# Reading a nanobody interface, one step at a time

The target was a DUF4279 domain-containing protein from Myxococcus, and the binder was a 116-residue nanobody.

Target sequence: MNSPAPPDRKSVTYFLNVDLDIEGQDIVELVKAFESRASVLHHTSTKASFELLDQPPDPDTAIRDLCAVIEALPSEARQRWDECTRRTFSIGISAGVETHSRSWALAPDTLRLITQLRANIDVTVYAPCPEFNIPA

Starting nanobody: EVKLVESGGGLVQPGGSLRLSCAASGSTFRFLIMGWYRQTPGKQRDLVADILIGGIAFYGDSVKGRFTISRDNTKNTVYLQMNSLKPEDTAVYYCYGLSRLGQYYWGQGTQVTVSS

The two are predicted to dock like this:
């Protein structure tokens, strides 16, 4: 009986990143305050997304590092943070196809920081890359 | 619009080396995954290598130990160092990238030919 060939890295689920997503009426000063401490992925007048300059190896570390950036904001920018209508830590995961499990934990102290910053958590799971979906 | 542009392909003798580059233009976002597939005439396309935004790299079995993938997130560029090239490495090499919106972007390919 032939088993299927083991898949490559697409067979295993991996943590990718954490983005910080915000939304609010007037976020320009908040975006400016982040520019020296994080990479701005994109922004509009009411929405912005950021990532850390370095890429930590797990969600707990990434979220704690982002929380440290937010806690270090000047008081004016921190007020704009408090006035956001949406504040989200978005955890990105690449899904595998192999039958297995992967888990990542957030420590209780990390959850306390998220709550104190009035943020929520989203998880985005990306499907495996199609092997043969290359444009002509 | 976002485009992925490959470079560095060419003709090389067996045992030689080439370095492929792929740069994203027209974009300020960083890809979550960047990598390379190849198309060999008469065969299905293979994953050659890819690399996560955090730096973890993966390789197809036929290239492990000979190829090295790396990326520069500040330039949104991925590199493939190909050493100890063999005739069976002859293929069109396609760059790809996964965006945060779940969209895959593909280059138009660069030819690598390994021949005496």

Numbering runs sequentially along each chain, without an antibody scheme. All structures and binding changes here were predicted by computer, and none was measured in the lab.

At the start, the nanobody's CDR1 and CDR2 loops rested on target strand residues Y14 and L16. R30 formed a salt bridge with target E51, and R100 in CDR3 paired with target D19 and E51. Other CDR3 and framework residues met the target's tail, from Y126 to I134. Each step was compared with the parent sequence, the best design up to that point.

## 1. L52I+F58W

In CDR2, L52 packed against target Y14 and L16, and F58 against target R9 and Y14. The predicted binding outlook for L52I+F58W was negative, so the starting design remained the parent.

I52 touched target R9 and L16, while W58 touched target D8 and R9. Both had let go of Y14, a plausible cost, though neither substitution was tested alone.

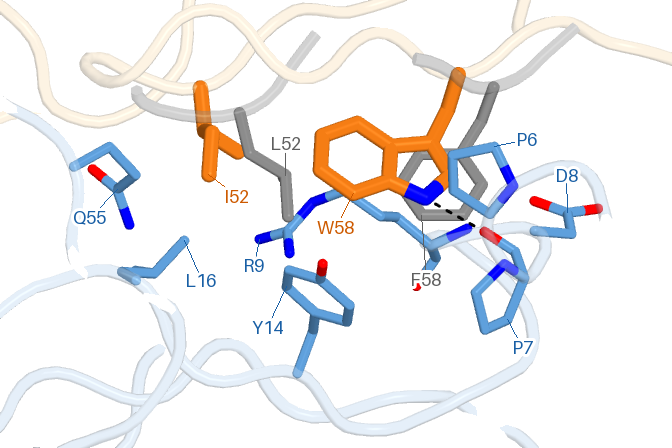
L52I+F58W near target R9, Y14 and L16, with old side chains in gray, new ones in orange and target residues in blue. Each close-up shows one of several predicted models, with close polar atoms joined by dashes; the description keeps to bonds found in a majority of the models.

## 2. F31A+S99W

F31 in CDR1 had no steady target contact, and S99 in CDR3 only grazed target Y126. With F31A+S99W, predicted binding went up, and this became the parent sequence.

Neither new residue held a steady contact. Nearby F29 gained packing on target L41 and S49, while R100 lost its contacts with target L41 and Y126. The benefit may have come indirectly, through loop shape, and cannot be assigned to either substitution.

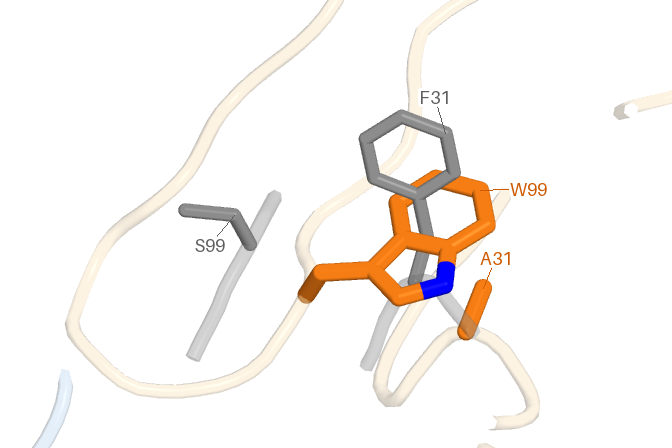
F31A+S99W, with no target residue close enough to be drawn.

## 3. L101S

L101 in CDR3 made a backbone hydrogen bond to target Y126. The sequence containing L101S was predicted to bind more tightly and became the new parent.

S101 had no steady contact, but R100 regained its backbone hydrogen bond to Y126, and framework residues Y37 and R45 picked up target I134. A small polar side chain may have let the loop settle more favorably.

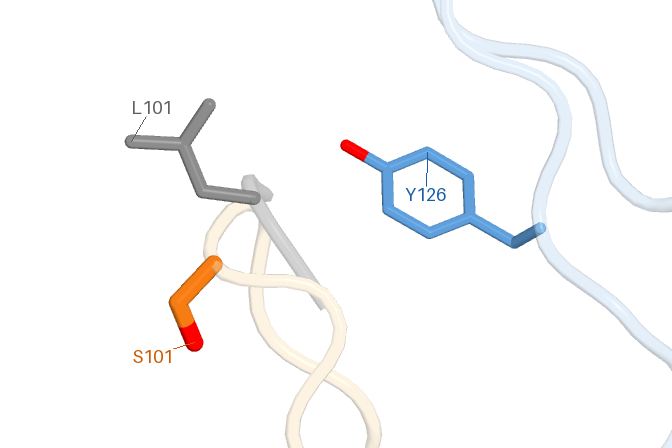
L101S beside target Y126.

## 4. R100S

R100 now formed salt bridges with target D19 and D21, alongside its backbone bond to target Y126. Carrying R100S, the modelled complex appeared far less stable, and the substitution was dropped.

S100 kept the backbone bond but lost both salt bridges. Short, neutral serine cannot stand in for arginine's long, positively charged side chain, which probably explains the size of the loss.

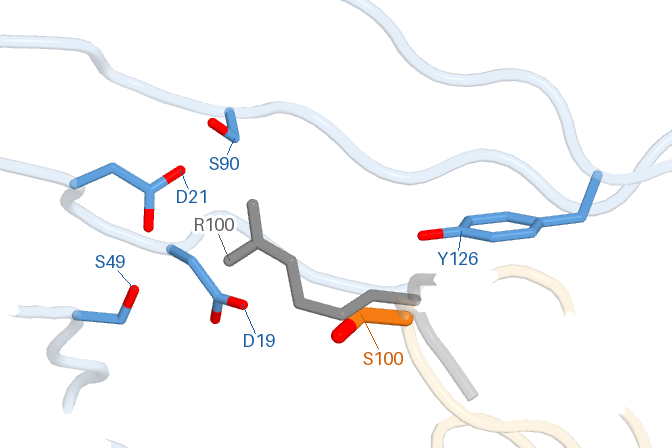
R100S near target D19, D21 and Y126.

## 5. W99M

W99 in the parent only brushed target Y126. Predicted binding was essentially unaffected by W99M, so tryptophan stayed.

M99 brushed the same residue, while contacts along the target's tail reshuffled. The aromatic ring seemed unnecessary here.

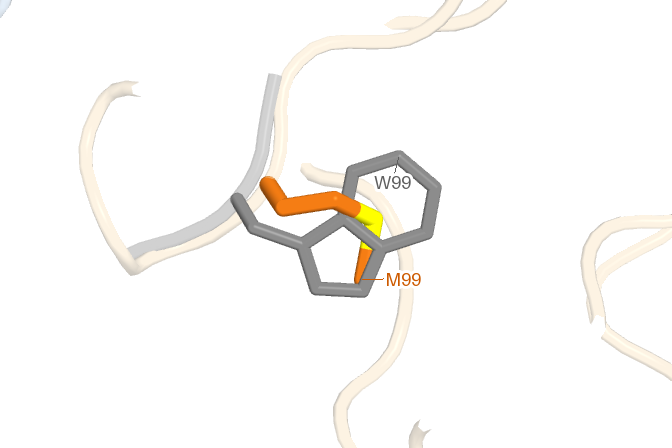
W99M, with no target residue near enough to show.

## 6. Q103E

Q103 in CDR3 made no lasting contact with the target. The computed outlook for Q103E was neutral, and the parent stood.

E103 made none either, so its negative charge apparently had little to attract or repel.

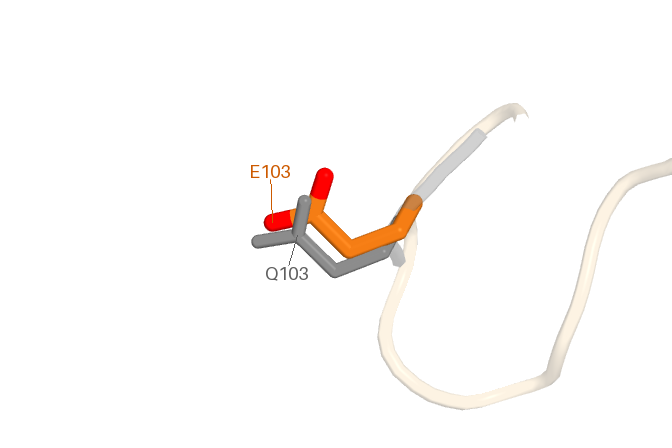
Q103E, with no target residue within drawing range.

## 7. G54A+F58Y

In CDR2, G54 lay at the fringe of target L16 and Q55, while F58 packed on target R9 and Y14. With G54A+F58Y, predicted binding went down, and neither was kept.

A54 packed on target Q55, but Y58 retained only R9, and binder L52 came off target L16. Weaker hydrophobic packing on the strand was a likely cause, with either substitution potentially responsible.

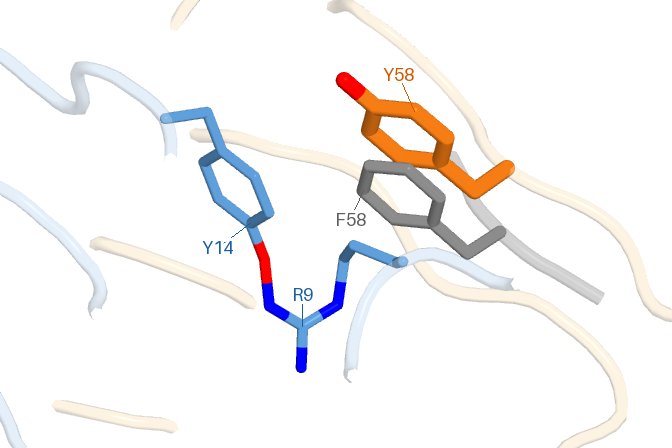
F58Y beside target R9 and Y14.

## 8. D50Y

D50 in CDR2 formed a salt bridge with target R9. The sequence containing D50Y was predicted to bind about as tightly as the parent, which was retained.

Y50 packed against target K10 and hydrogen-bonded to its backbone. These contacts may have offset the lost charge pair.

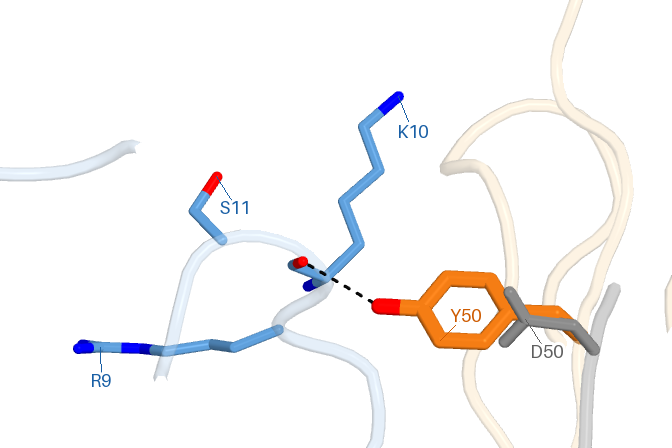
D50Y near target R9, K10 and S11.

## 9. A31F+R100S

A31 had no steady contact, while R100 paired with target D19 and D21. Carrying A31F+R100S, the predicted complex appeared much less stable, and the pair was discarded.

The variant could not be placed reliably on the target. R100S alone had already caused a large drop, so this said little about restoring phenylalanine at position 31.

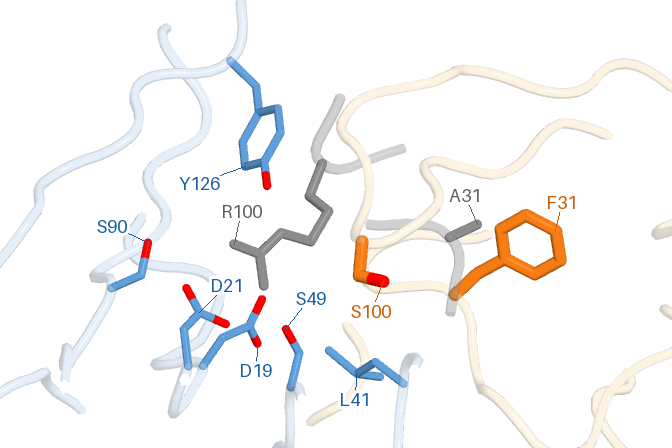
A31F+R100S, with target D19, D21, L41 and Y126 among the residues shown.

## 10. R100G+G102E

R100 bridged the two target aspartates, and G102, also in CDR3, skimmed target Y126. Predicted binding was sharply diminished by R100G+G102E, leaving the parent in place.

Again, no dependable binding arrangement emerged. Glycine removed the positive charge, and glutamate added a negative one to a loop facing acidic residues. Either could have contributed.

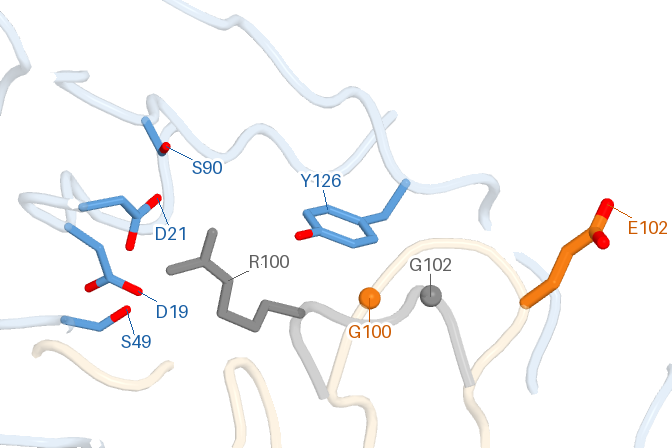
R100G+G102E laid onto the parent's pose, near target D19, D21 and Y126.

## 11. T28I

T28 in CDR1 hydrogen-bonded to the backbone of target L41. The predicted outlook for T28I was neutral, and it was not carried forward.

Isoleucine lacks threonine's hydroxyl but packed on target L41 and H42, apparently an even trade.

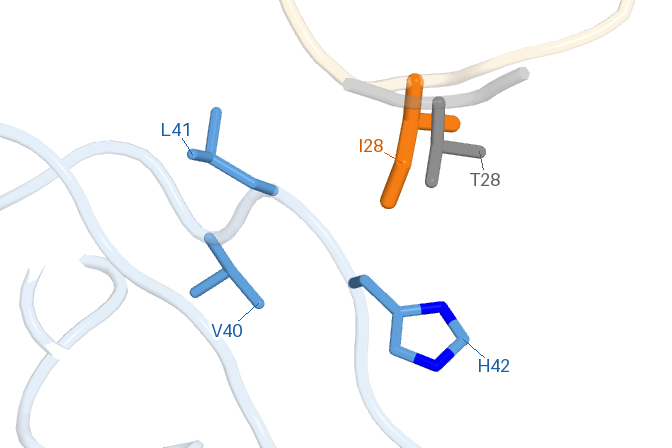
T28I beside target V40, L41 and H42.

## 12. T28K+G102E

T28 bonded to the backbone of target L41, and G102 lightly touched target Y126. With T28K+G102E, predicted binding fell steeply, so the parent was kept.

The nanobody shifted, neither new residue held a steady contact, and R100 lost its backbone bond to Y126. Since position 28 had tolerated isoleucine, G102E was a reasonable suspect, but lysine's effect was not isolated.

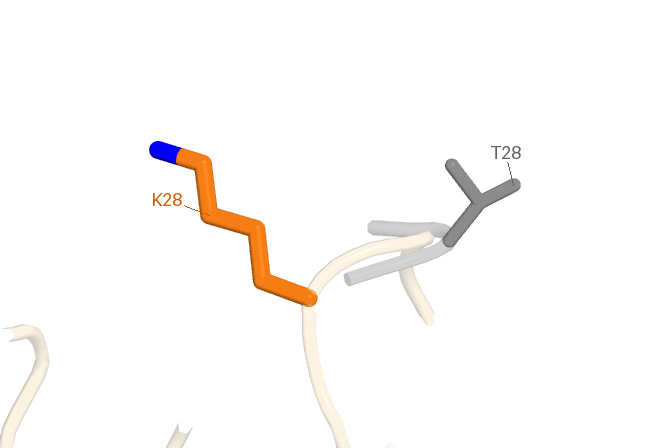
T28K with the parent laid onto the new pose and no target residue close enough to draw.

## 13. R100S+G102K

R100 held target D19 and D21, with G102 at the edge of target Y126. The sequence containing R100S+G102K was predicted to bind far more loosely and was set aside.

The pose moved, and S100 made only glancing contacts. K102 hydrogen-bonded to target T124 and packed on T124 and Y126, but did not pair with the aspartates. A positive charge two positions along seemed no replacement for R100.

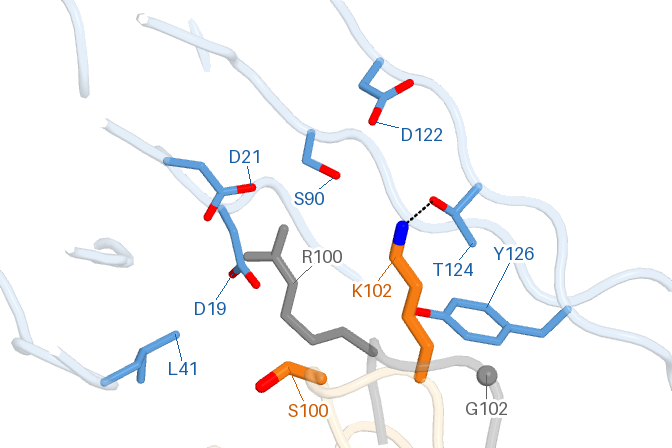
R100S+G102K near target D19, D21, T124 and Y126.

## 14. T28R

T28's partner was again the backbone of target L41. Carrying T28R, the modelled complex appeared about as stable as the parent's, and threonine stayed.

R28 hydrogen-bonded to the backbone of target V40 and packed on L41. This site could apparently accommodate a long, charged side chain without benefiting from it.

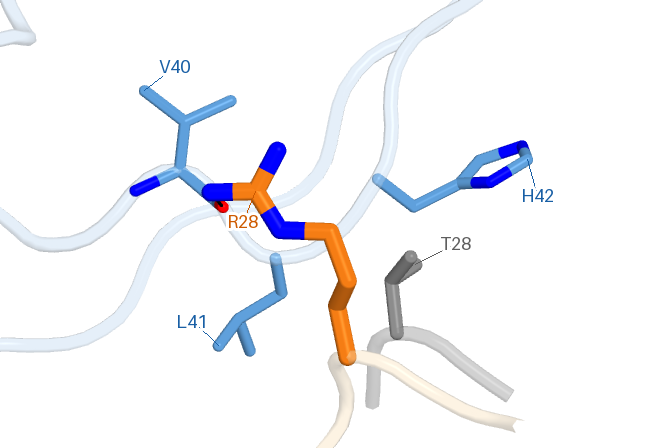
T28R next to target V40, L41 and H42.

## 15. F29S+R100H

F29 in CDR1 packed on target L41, H42 and S49, while R100 paired with target D19 and D21. Predicted binding was diminished by F29S+R100H, and the parent held.

S29 retained only L41. H100 packed on L41 and kept the backbone bond to target Y126, but histidine, usually uncharged, formed neither salt bridge. The drop was smaller than in the other R100 variants, perhaps cushioned by new hydrogen bonds from binder R30 to the backbone of target L52 and L53.

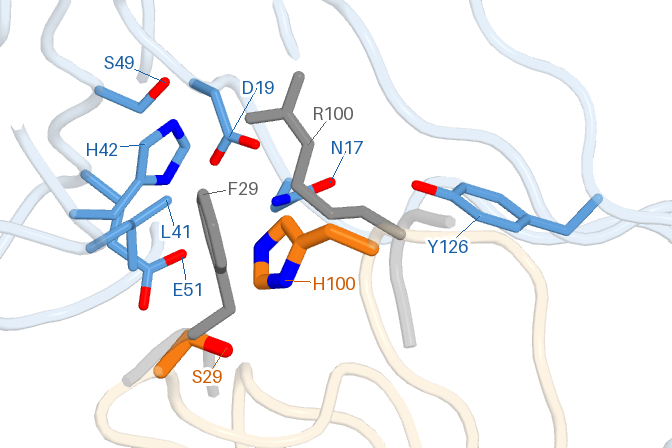
F29S+R100H near target D19, L41, H42, S49 and Y126.

## 16. F58L+Y104R

F58 rested on target R9 and Y14. Y104 in CDR3 packed on target P130 and hydrogen-bonded to the backbone of target A127. The computed outlook for F58L+Y104R was negative, and neither was adopted.

The nanobody shifted, with L58 touching target D8 and R9. R104 kept the A127 bond but traded P130 for target C129. Aromatic rings often pack well against tyrosine and proline, so losing either ring could have mattered.

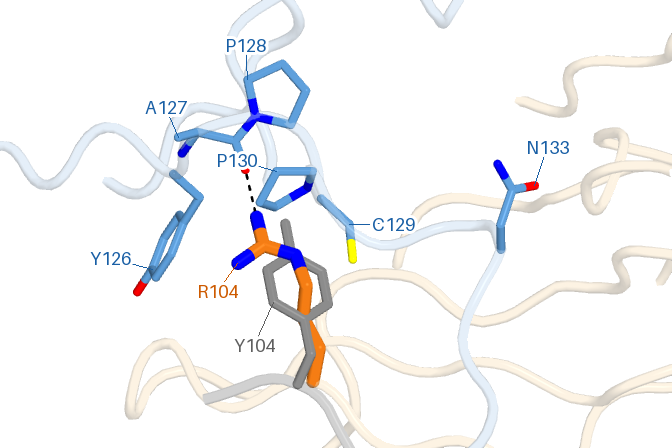
Y104R beside target residues including A127, C129 and P130.

## 17. T28Q

T28 offered its hydrogen bond to the backbone of target L41. With T28Q, predicted binding stayed about level, and the parent was unchanged.

Q28 only grazed target L41 and H42, suggesting that the original bond contributed little.

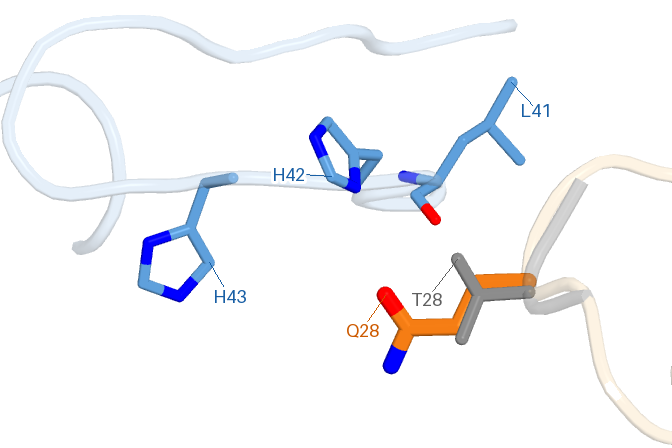
T28Q near target L41, H42 and H43.

## What this target wants

The best design came from step 3 and carried F31A+S99W+L101S. It was predicted to bind far better than the start, with moderate confidence in the modelled interface.

Final nanobody: EVKLVESGGGLVQPGGSLRLSCAASGSTFRALIMGWYRQTPGKQRDLVADILIGGIAFYGDSVKGRFTISRDNTKNTVYLQMNSLKPEDTAVYYCYGLWRSGQYYWGQGTQVTVSS

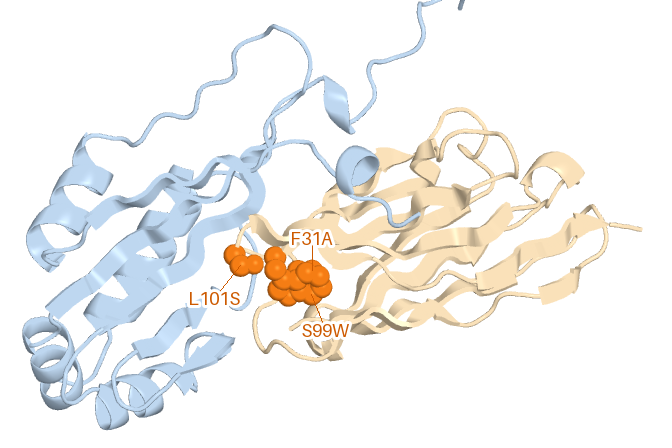
The final complex, with the target in pale blue, the binder in pale orange and the side chains changed from the start as orange spheres.

Most clearly, the predictions favored arginine at binder position 100, reaching target D19 and D21. Every variant without it lost ground. None of the retained substitutions made a firm contact itself, so the small residue favored at 101 probably helped by positioning its neighbors.

The predictions also favored keeping hydrophobic cover on the target's strands: F29 against target L41 and H42, and L32, I33, L52, I53 and F58 across target Y14 and L16. Each replacement of F58 lost the Y14 contact and fared worse, although always alongside a second substitution. The aromatic binder residues Y37, Y96, Y104 and W106 packed around target P130, and of these only Y104 was varied.

Binder positions 28, 50, 99 and 103 tolerated the single substitutions tried, without gain. The changes to avoid, on these predictions, were removing R100 and, less certainly, replacing F58 or putting a charged side chain in place of G102, which was never changed alone.